Substitutions in a minibinder against a Gracilibacillus response regulator

The target was a response regulator from Gracilibacillus, or possibly one domain of it. The site was a largely helical surface with adjoining loops, where hydrophobic side chains lay beside acidic ones.

Target sequence: MQKTVLVVDDQMGIRLLLEEVIQSEGYQVELAMNGREADEFIQKKAPDLIILDYKLPIIDGATLLKQLEDQGLMIPTIVMSGLPERAQEQVKGIKSVKKITEKPFQLDDMRQMVHSLLRE

Starting 72-residue minibinder: DPSERKIYEKYKPKLREFLREIRRELYSKGGLNREEINEEVREQFKEFLREEIEESEDPKEKELLRTILDVI

The two are predicted to dock like this:
């Protein structure tokens, strides 16, 4: 019943902010600092939504998402990027990517995207 | 990191209060007036963050607060 969001970002401020935003909407939150931690969590238990910094250390976001799709794990994903047009080109064809948002992002837009993708 | 968690716990109540205020205004009736009220709430919180950044002597605390300030 309670849905889980995985937030993947190497900046603590972003992880803290998104954790509070998403928890205030009634969802469970898990945090990862890089693509490896994200992959480890996802392999153990797939979340209902991923919020992912496009540029991650160790395993970048596009690589992680392609690997997950190749495994048949189709988890809805919001991609955050400082260069959203470039991120769009790199994730083109990855069906799990549902939204790409600019970083820095607007809190209200993030809340609306999360709600839209996690509709009851 | 324990030091980052202490910083998080210090600012968590203020962040929750801000998010609650923004959420309440989003669910109120009245279209465009929402944008103006939300902007005032954001500016008050931004000013709080700027003052905390100025007074802080902890580089990790400053970095966290600046990151939050950049996205709200």
């Amino acid at each position: 019943m309670q849905k889980t969001v995985l937030v993947v970002d190497d900046q603590m401020g972003i992880r803290l902010l998104l954790e509070e935003v998403i928890q205030s909407e009634g969802y469970q939150v898990e945090l990862a600092m890089n693509g490896r931690e994200a992959d480890e969590f996802i392999q153990k238990k797939a979340p209902d939504l991923i919020i992912l910094d496009y540029k991650l250390p160790i395993i970048d976001g596009a690589t992680l998402l392609k690997q997950l799709e190749d495994q048949g794990l189709m988890i809805p994903t919001i991609v955050m990027s400082g260069l959203p047009e470039r991120a769009q080109e790199q994730v083109k064809g990855i069906k799990s990517v549902k939204k790409i948002t600019e970083k820095p992002f607007q809190l209200d837009d993030m809340r609306q995207m999360v709600h839209s993708l996690l509709r009851e | 990191d324990p030091s980052e968690r202490k910083i998080y716990e210090k600012y968590k109540p203020k962040l929750r209060e801000f998010l609650r205020e923004i959420r309440r205004e989003l669910y109120s009736k009245g279209g465009l007036n929402r944008e103006e009220i939300n902007e005032e709430v954001r500016e008050q919180f931004k000013e709080f963050l700027r003052e905390e950044i100025e007074e802080s002597e902890d580089p990790k605390e400053k970095e966290l607060l600046r990151t939050i300030l950049d996205v709200i």

At the start, the binder's first helix lay along target Met12, Leu16, Leu17 and Glu20, while its third reached target Gly13, Ile14 and Pro104. All structures and outcomes were computed rather than measured, with each effect judged by comparing predicted interfaces. Each trial altered the running best, initially the starting design, and only helpful changes were kept.

In trial 1, Leu19 to Pro was predicted to be harmful. This first-helix leucine had rested against target Glu20 and Val21, and the variant could not be placed reliably. Proline lacks a backbone amide hydrogen and may have distorted the helix here.

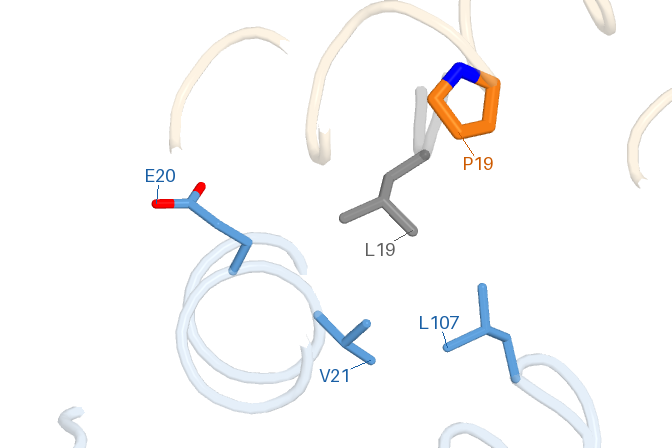
Leu19 to Pro, overlaid on the earlier pose, with the old side chain gray, the new one orange and target Glu20, Val21 and Leu107 blue. Dashes in these pictures mark polar contacts in a single prediction; the text follows the consensus of the predictions, so the two can differ.

Trial 2, Phe18 to Met, was predicted to be harmless, leaving the design about level. This first-helix position lost its contact with target Leu107, but new salt bridges elsewhere, to target Glu19 and Asp108, may have compensated.

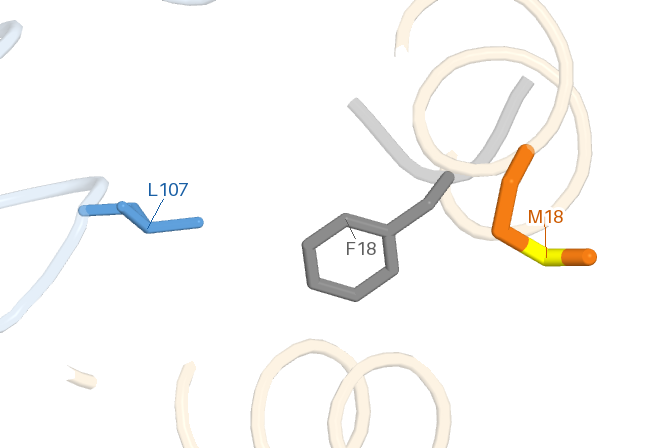
Phe18 to Met beside target Leu107.

Leu26 to Lys, in trial 3, came out neutral in the prediction. Neither side chain had a lasting target contact, which probably let this part of the first helix accept a charge.

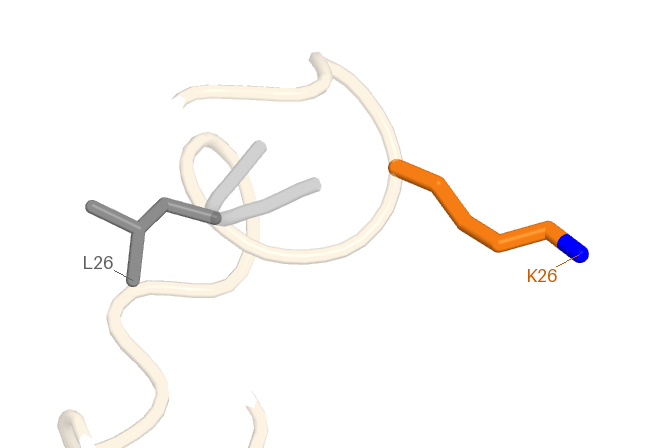
Leu26 to Lys, with the old binder overlaid on the new pose and no target residue near enough to draw.

Trial 4 combined Lys12 to Tyr, Asn38 to Tyr and Val71 to Met, and was predicted to be very harmful. Lys12 had touched target Glu20, Val71 in the third helix had met target Leu17 and Pro104, and Asn38 in the second had no regular partner. No dependable arrangement emerged, perhaps because of the added bulk.

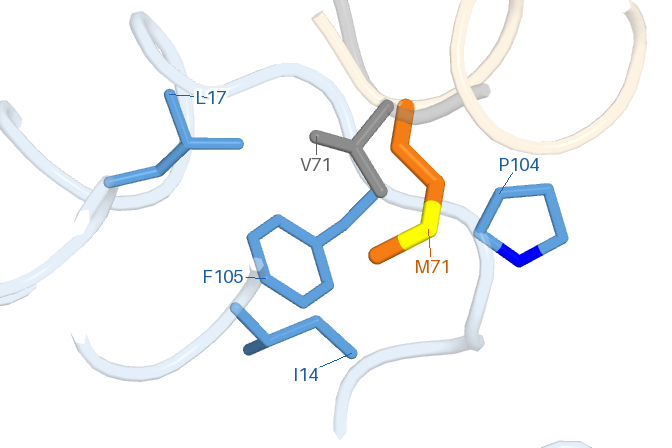
Val71 to Met among target Ile14, Leu17, Pro104 and Phe105.

In trial 5, Glu9 to Leu was predicted to be helpful and entered the running best. Neither residue at this first-helix position engaged the target. Elsewhere, binder Arg34 gained a salt bridge to target Asp108 and a hydrogen bond to target Gln112, and binder Lys12 a hydrogen bond to target Gln23, while some first-helix packing disappeared. The benefit was presumably indirect, and the contacts left its cause unclear.

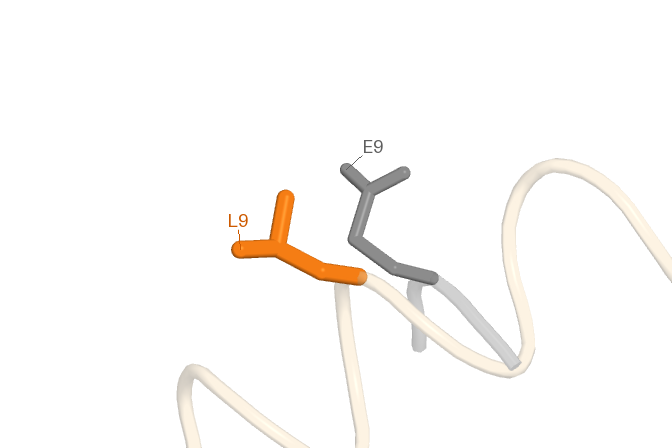
Glu9 to Leu, with no target residue near enough to draw.

Arg23 to Gly, Arg42 to Leu and Ile72 to Arg made up trial 6, which was predicted to be severely harmful. Arg23 had lain against the like-charged target Arg111, Arg42 had grazed target Gln106, and the terminal Ile72 had brushed target Leu17, Pro104, Phe105 and Leu107. The variant's placement was uncertain. Glycine may have loosened the first helix, or the new arginine may have suited that hydrophobic patch poorly.

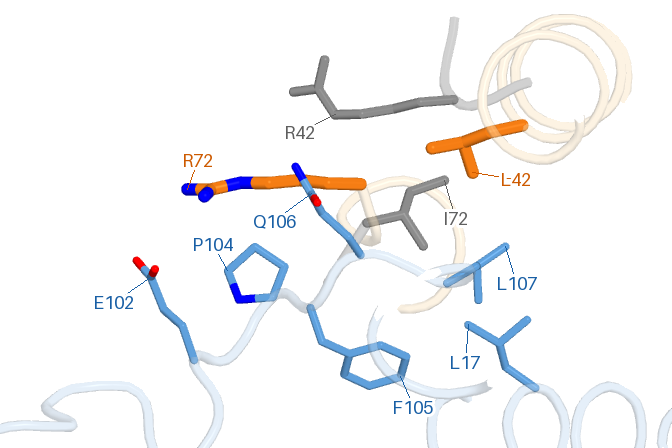
Ile72 to Arg and Arg42 to Leu near target Leu17, Pro104, Phe105, Gln106 and Leu107.

Trial 7 brought Lys6 to Ala, Leu19 to Phe and Arg42 to His, a set predicted to be very helpful and carried forward whole. Leu19 had by then touched only target Leu107, whereas phenylalanine also spanned to target Glu20. In the second helix, His42 settled against target Gln106 and hydrogen-bonded to the backbone of target Leu107, where arginine had made only glancing contact. Position 6 had no steady partner. The closer fit at 19 and 42 plausibly outweighed the loss of binder Arg34's polar links, though no substitution was tested separately here.

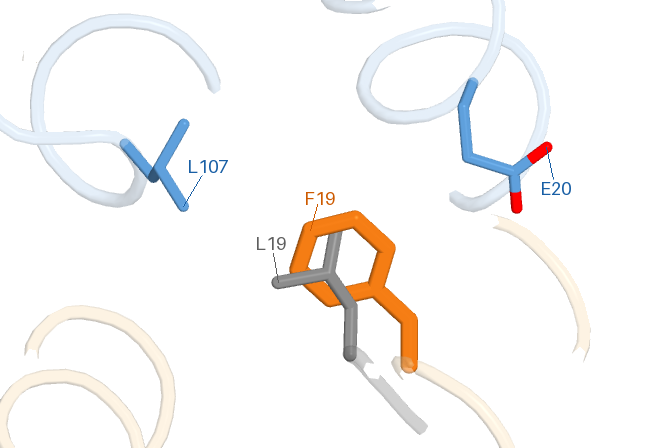
Leu19 to Phe with target Glu20 and Leu107.

Tyr8 to Met, in trial 8, was predicted to be harmful. Methionine preserved this first-helix position's packing against target Met12 and Leu16 but lost the hydrogen bond to target Glu19. That suggested the tyrosine hydroxyl supplied something hydrophobic contact alone could not.

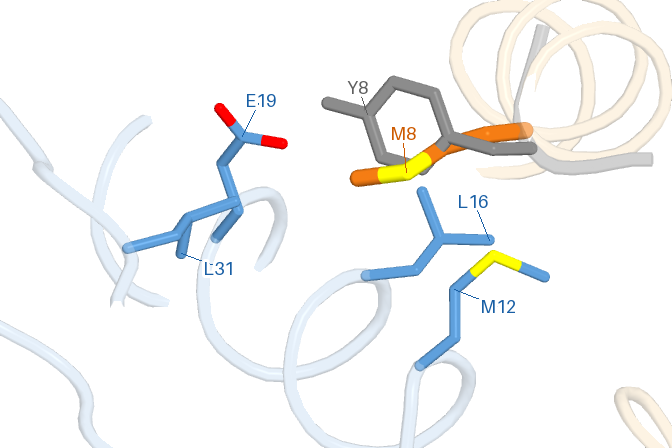
Tyr8 to Met with target Met12, Leu16, Glu19 and Leu31.

For trial 9, with Lys12 to Arg, Glu17 to Lys and His42 to Arg, the predicted effect was harmful. Arg12 kept the salt bridge to target Glu19, and position 17 stayed out of the interface. Arg42 lost histidine's backbone hydrogen bond and most of its contact with target Gln106. That seemed the likeliest cost, even though binder Arg34 regained its salt bridge.

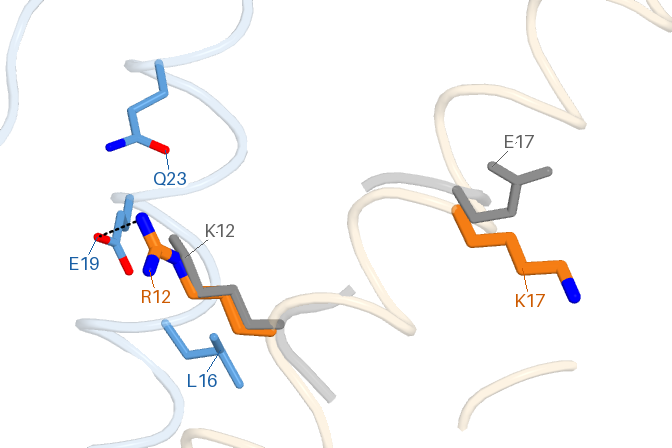
Lys12 to Arg and Glu17 to Lys with target Leu16, Glu19 and Gln23.

Trial 10 changed Glu4 to Asp and was predicted to be harmless, with no clear gain. Both acids leaned on target Met12 from early in the first helix, so the shorter reach apparently sufficed.

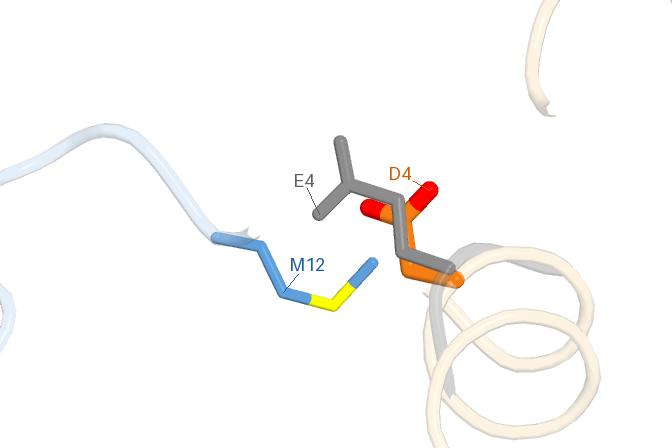
Glu4 to Asp beside target Met12.

In trial 11, Arg16 to Pro, Phe48 to Trp and Leu64 to Val were together predicted to be helpful, and all joined the running best. Pro16 still touched target Glu20 but gave up the salt bridge. Val64, in the third helix, kept target Met12 and lost target Gly13, while position 48 in the second helix had no steady target contact. Binder Leu15 gained packing against target Glu20, and binder Ile72 against target Phe105. A small repositioning may explain the gain, which the substituted residues' own contacts did not.

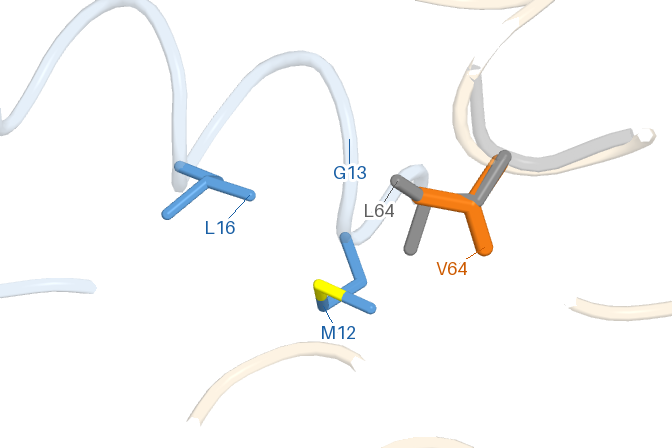
Leu64 to Val with target Met12, Gly13 and Leu16.

Pro2 to Ala, Ile7 to Val and Asn33 to Thr, in trial 12, were predicted to be neutral. Valine retained isoleucine's contact with target Met12, while position 2 in the first helix and position 33 in a loop remained unengaged.

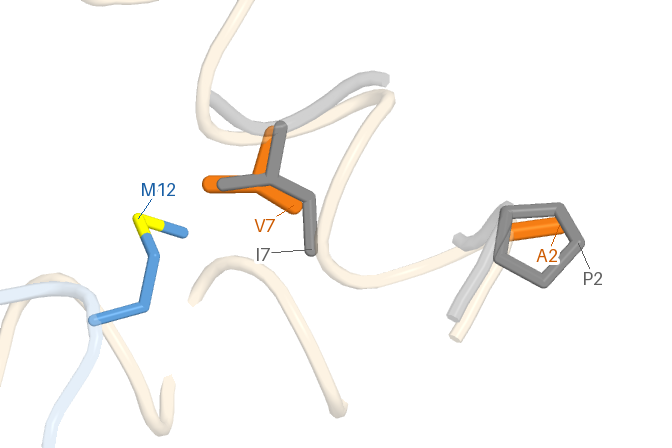
Ile7 to Val and Pro2 to Ala with target Met12.

Trial 13 introduced His42 to Ser, Val64 to Trp and Ile72 to Leu, with a strongly harmful predicted effect. Serine lost the hydrogen bond to target Leu107, and Leu72 traded target Phe105 for target Leu17. Trp64 spread over target Met12, Gly13 and Leu16, while binder Ile7 lost its hold on that methionine. Wider contact at one position apparently could not repay the losses elsewhere.

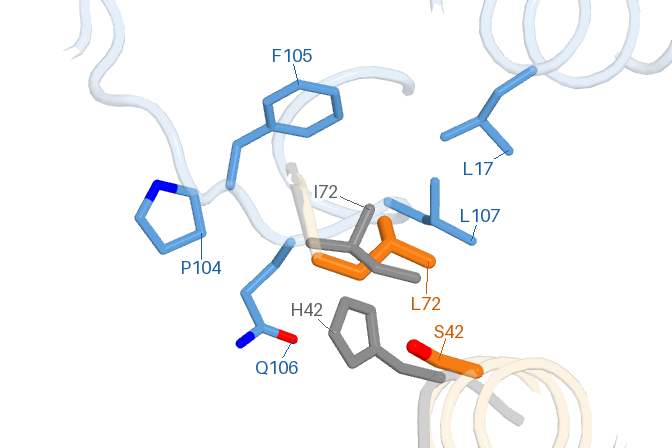
Ile72 to Leu and His42 to Ser with target Leu17, Phe105, Gln106 and Leu107.

In trial 14, Tyr8 to Ile, Thr67 to Leu and Val71 to Trp were predicted to be very harmful. Ile8 lost target Leu16 and the hydrogen bond to target Glu19. In the third helix, Leu67 lost target Ile14 and the hydrogen bond to target Gln11. Trp71 kept a backbone hydrogen bond with target Phe105 but no longer packed against it. Removing the hydroxyls at 8 and 67 probably contributed.

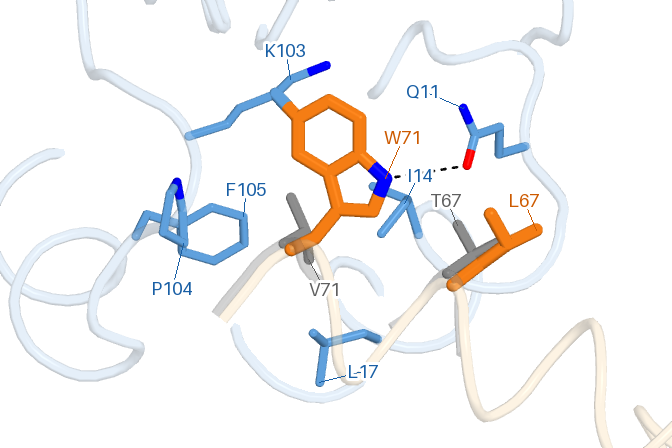
Val71 to Trp and Thr67 to Leu with target Gln11, Ile14, Lys103 and Phe105.

Phe19 to Val, alone in trial 15, was predicted to be highly harmful. Valine lost target Leu107 and scarcely reached target Glu20, and binder Ile72 came away from target Phe105. Although binder Phe45 picked up target Leu107, the short, branched valine seemed unable to fill the ring's space.

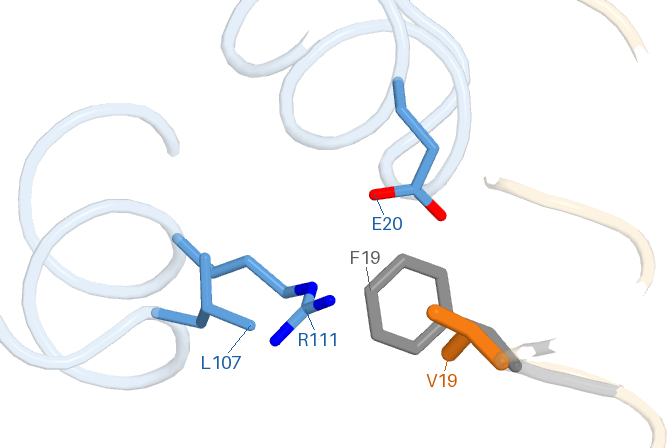
Phe19 to Val with target Glu20, Leu107 and Arg111.

Trial 16 joined Tyr8 to Asp, Phe19 to Trp and Asp70 to Ser, and was predicted to be harmful. Trp19 added contact with target Leu17 and Val21, and position 70 only skimmed target Pro104 either way. Asp8 lost target Leu16 and put a negative charge beside target Glu19. That repulsion was a plausible cause, leaving tryptophan's own effect unresolved.

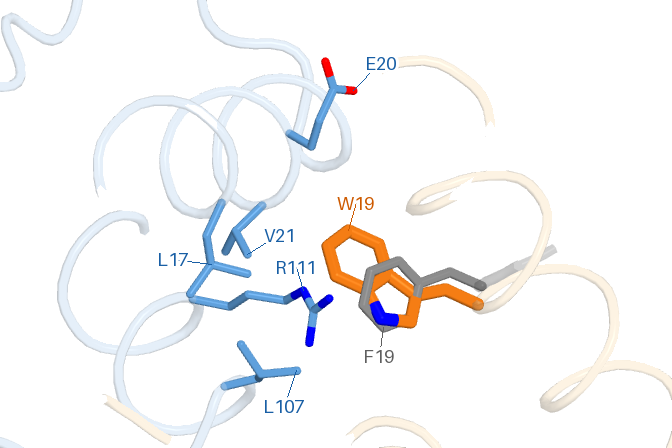
Phe19 to Trp among target Leu17, Glu20, Val21, Leu107 and Arg111.

Pro16 to Lys, Thr67 to His and Val71 to Trp followed in trial 17, and the predicted effect was harmful. Lys16 restored a salt bridge to target Glu20, and Trp71 reached further, to target Met80 and Ser81. His67 kept the hydrogen bond to target Gln11 but lost target Ile14. With contacts mostly gained, the decline had no clear explanation.

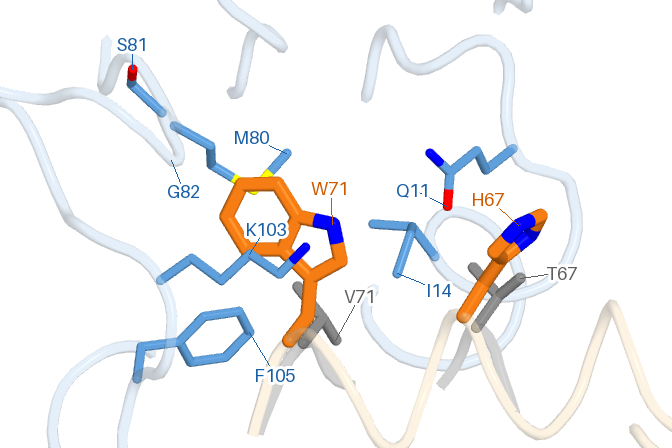
Val71 to Trp and Thr67 to His with target Gln11, Ile14, Met80, Ser81, Lys103 and Phe105.

In trial 18, Lys12 to Asn, Leu15 to Phe and Val64 to Ser were predicted to be very harmful. Lys12 had paired with target Glu19, Leu15 had sat against target Leu16 and Glu20, and Val64 against target Met12. No trustworthy complex resulted, so lost charge, crowding and lost hydrophobic contact all remained possible causes.

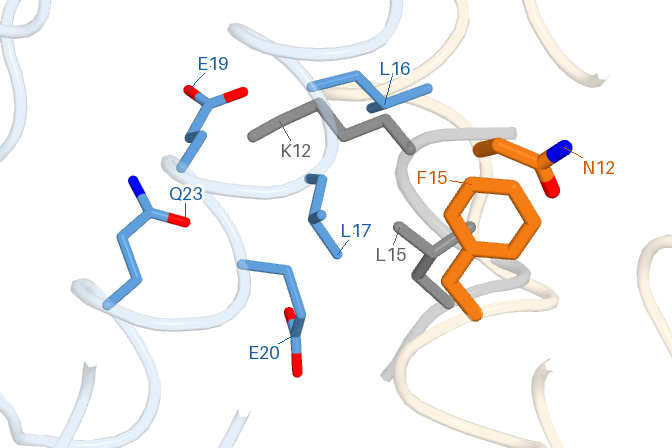
Leu15 to Phe and Lys12 to Asn, overlaid on the earlier pose, with target Leu16, Leu17, Glu19, Glu20 and Gln23.

Trial 19 made the substitutions Lys12 to Tyr, Val71 to Gln and Ile72 to Thr, which were predicted to be severely harmful. The variant had no well-defined position on the target. It removed the charge facing target Glu19 and put polar groups where the binder had covered target Ile14, Phe105 and Leu107, either of which could have mattered.

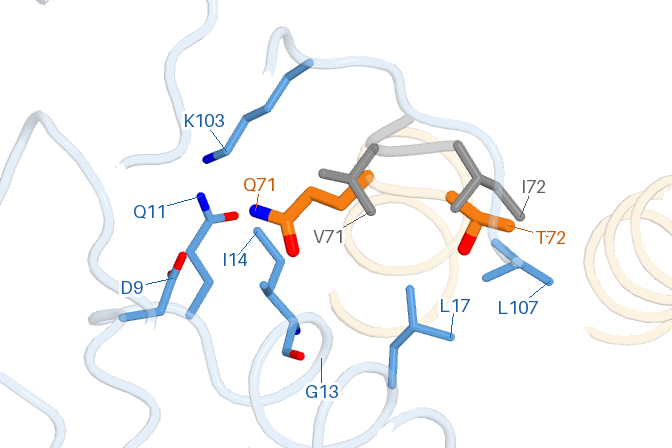
Val71 to Gln and Ile72 to Thr, overlaid on the earlier pose, with target Gln11, Ile14, Leu17, Lys103 and Leu107.

The overall best was the design from trial 11, whose predicted interface was confident and far better than the starting one. It carried Lys6 to Ala, Glu9 to Leu, Arg16 to Pro, Leu19 to Phe, Arg42 to His, Phe48 to Trp and Leu64 to Val.

Final sequence: DPSERAIYLKYKPKLPEFFREIRRELYSKGGLNREEINEEVHEQFKEWLREEIEESEDPKEKEVLRTILDVI

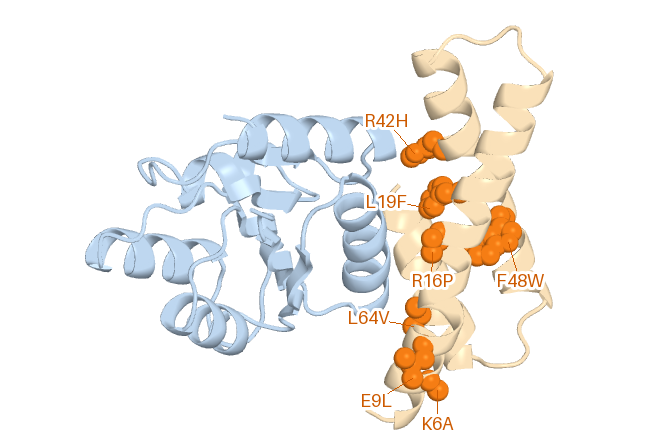
The final complex, with the target pale blue, the binder pale orange and side chains differing from the start as orange spheres.

In the binder's first helix, the predictions favored Phe19 spanning target Glu20 and Leu107, and Tyr8 covering target Met12 and Leu16 while hydrogen-bonding to target Glu19. Single substitutions supported both. With less certainty, because the evidence came from combined changes, they favored a positive residue at 12 facing target Glu19, His42 bonding to the backbone of target Leu107, and Thr67 meeting target Gln11 and Ile14. They likewise favored aliphatic side chains at 15 and 64, against target Leu16 and Met12, and at 71 and 72, around target Phe105.

The predictions disfavored proline or valine at binder position 19 and losing the tyrosine at 8. Every combination with a larger or more polar residue at 71 also fared worse, even where it touched more of the target.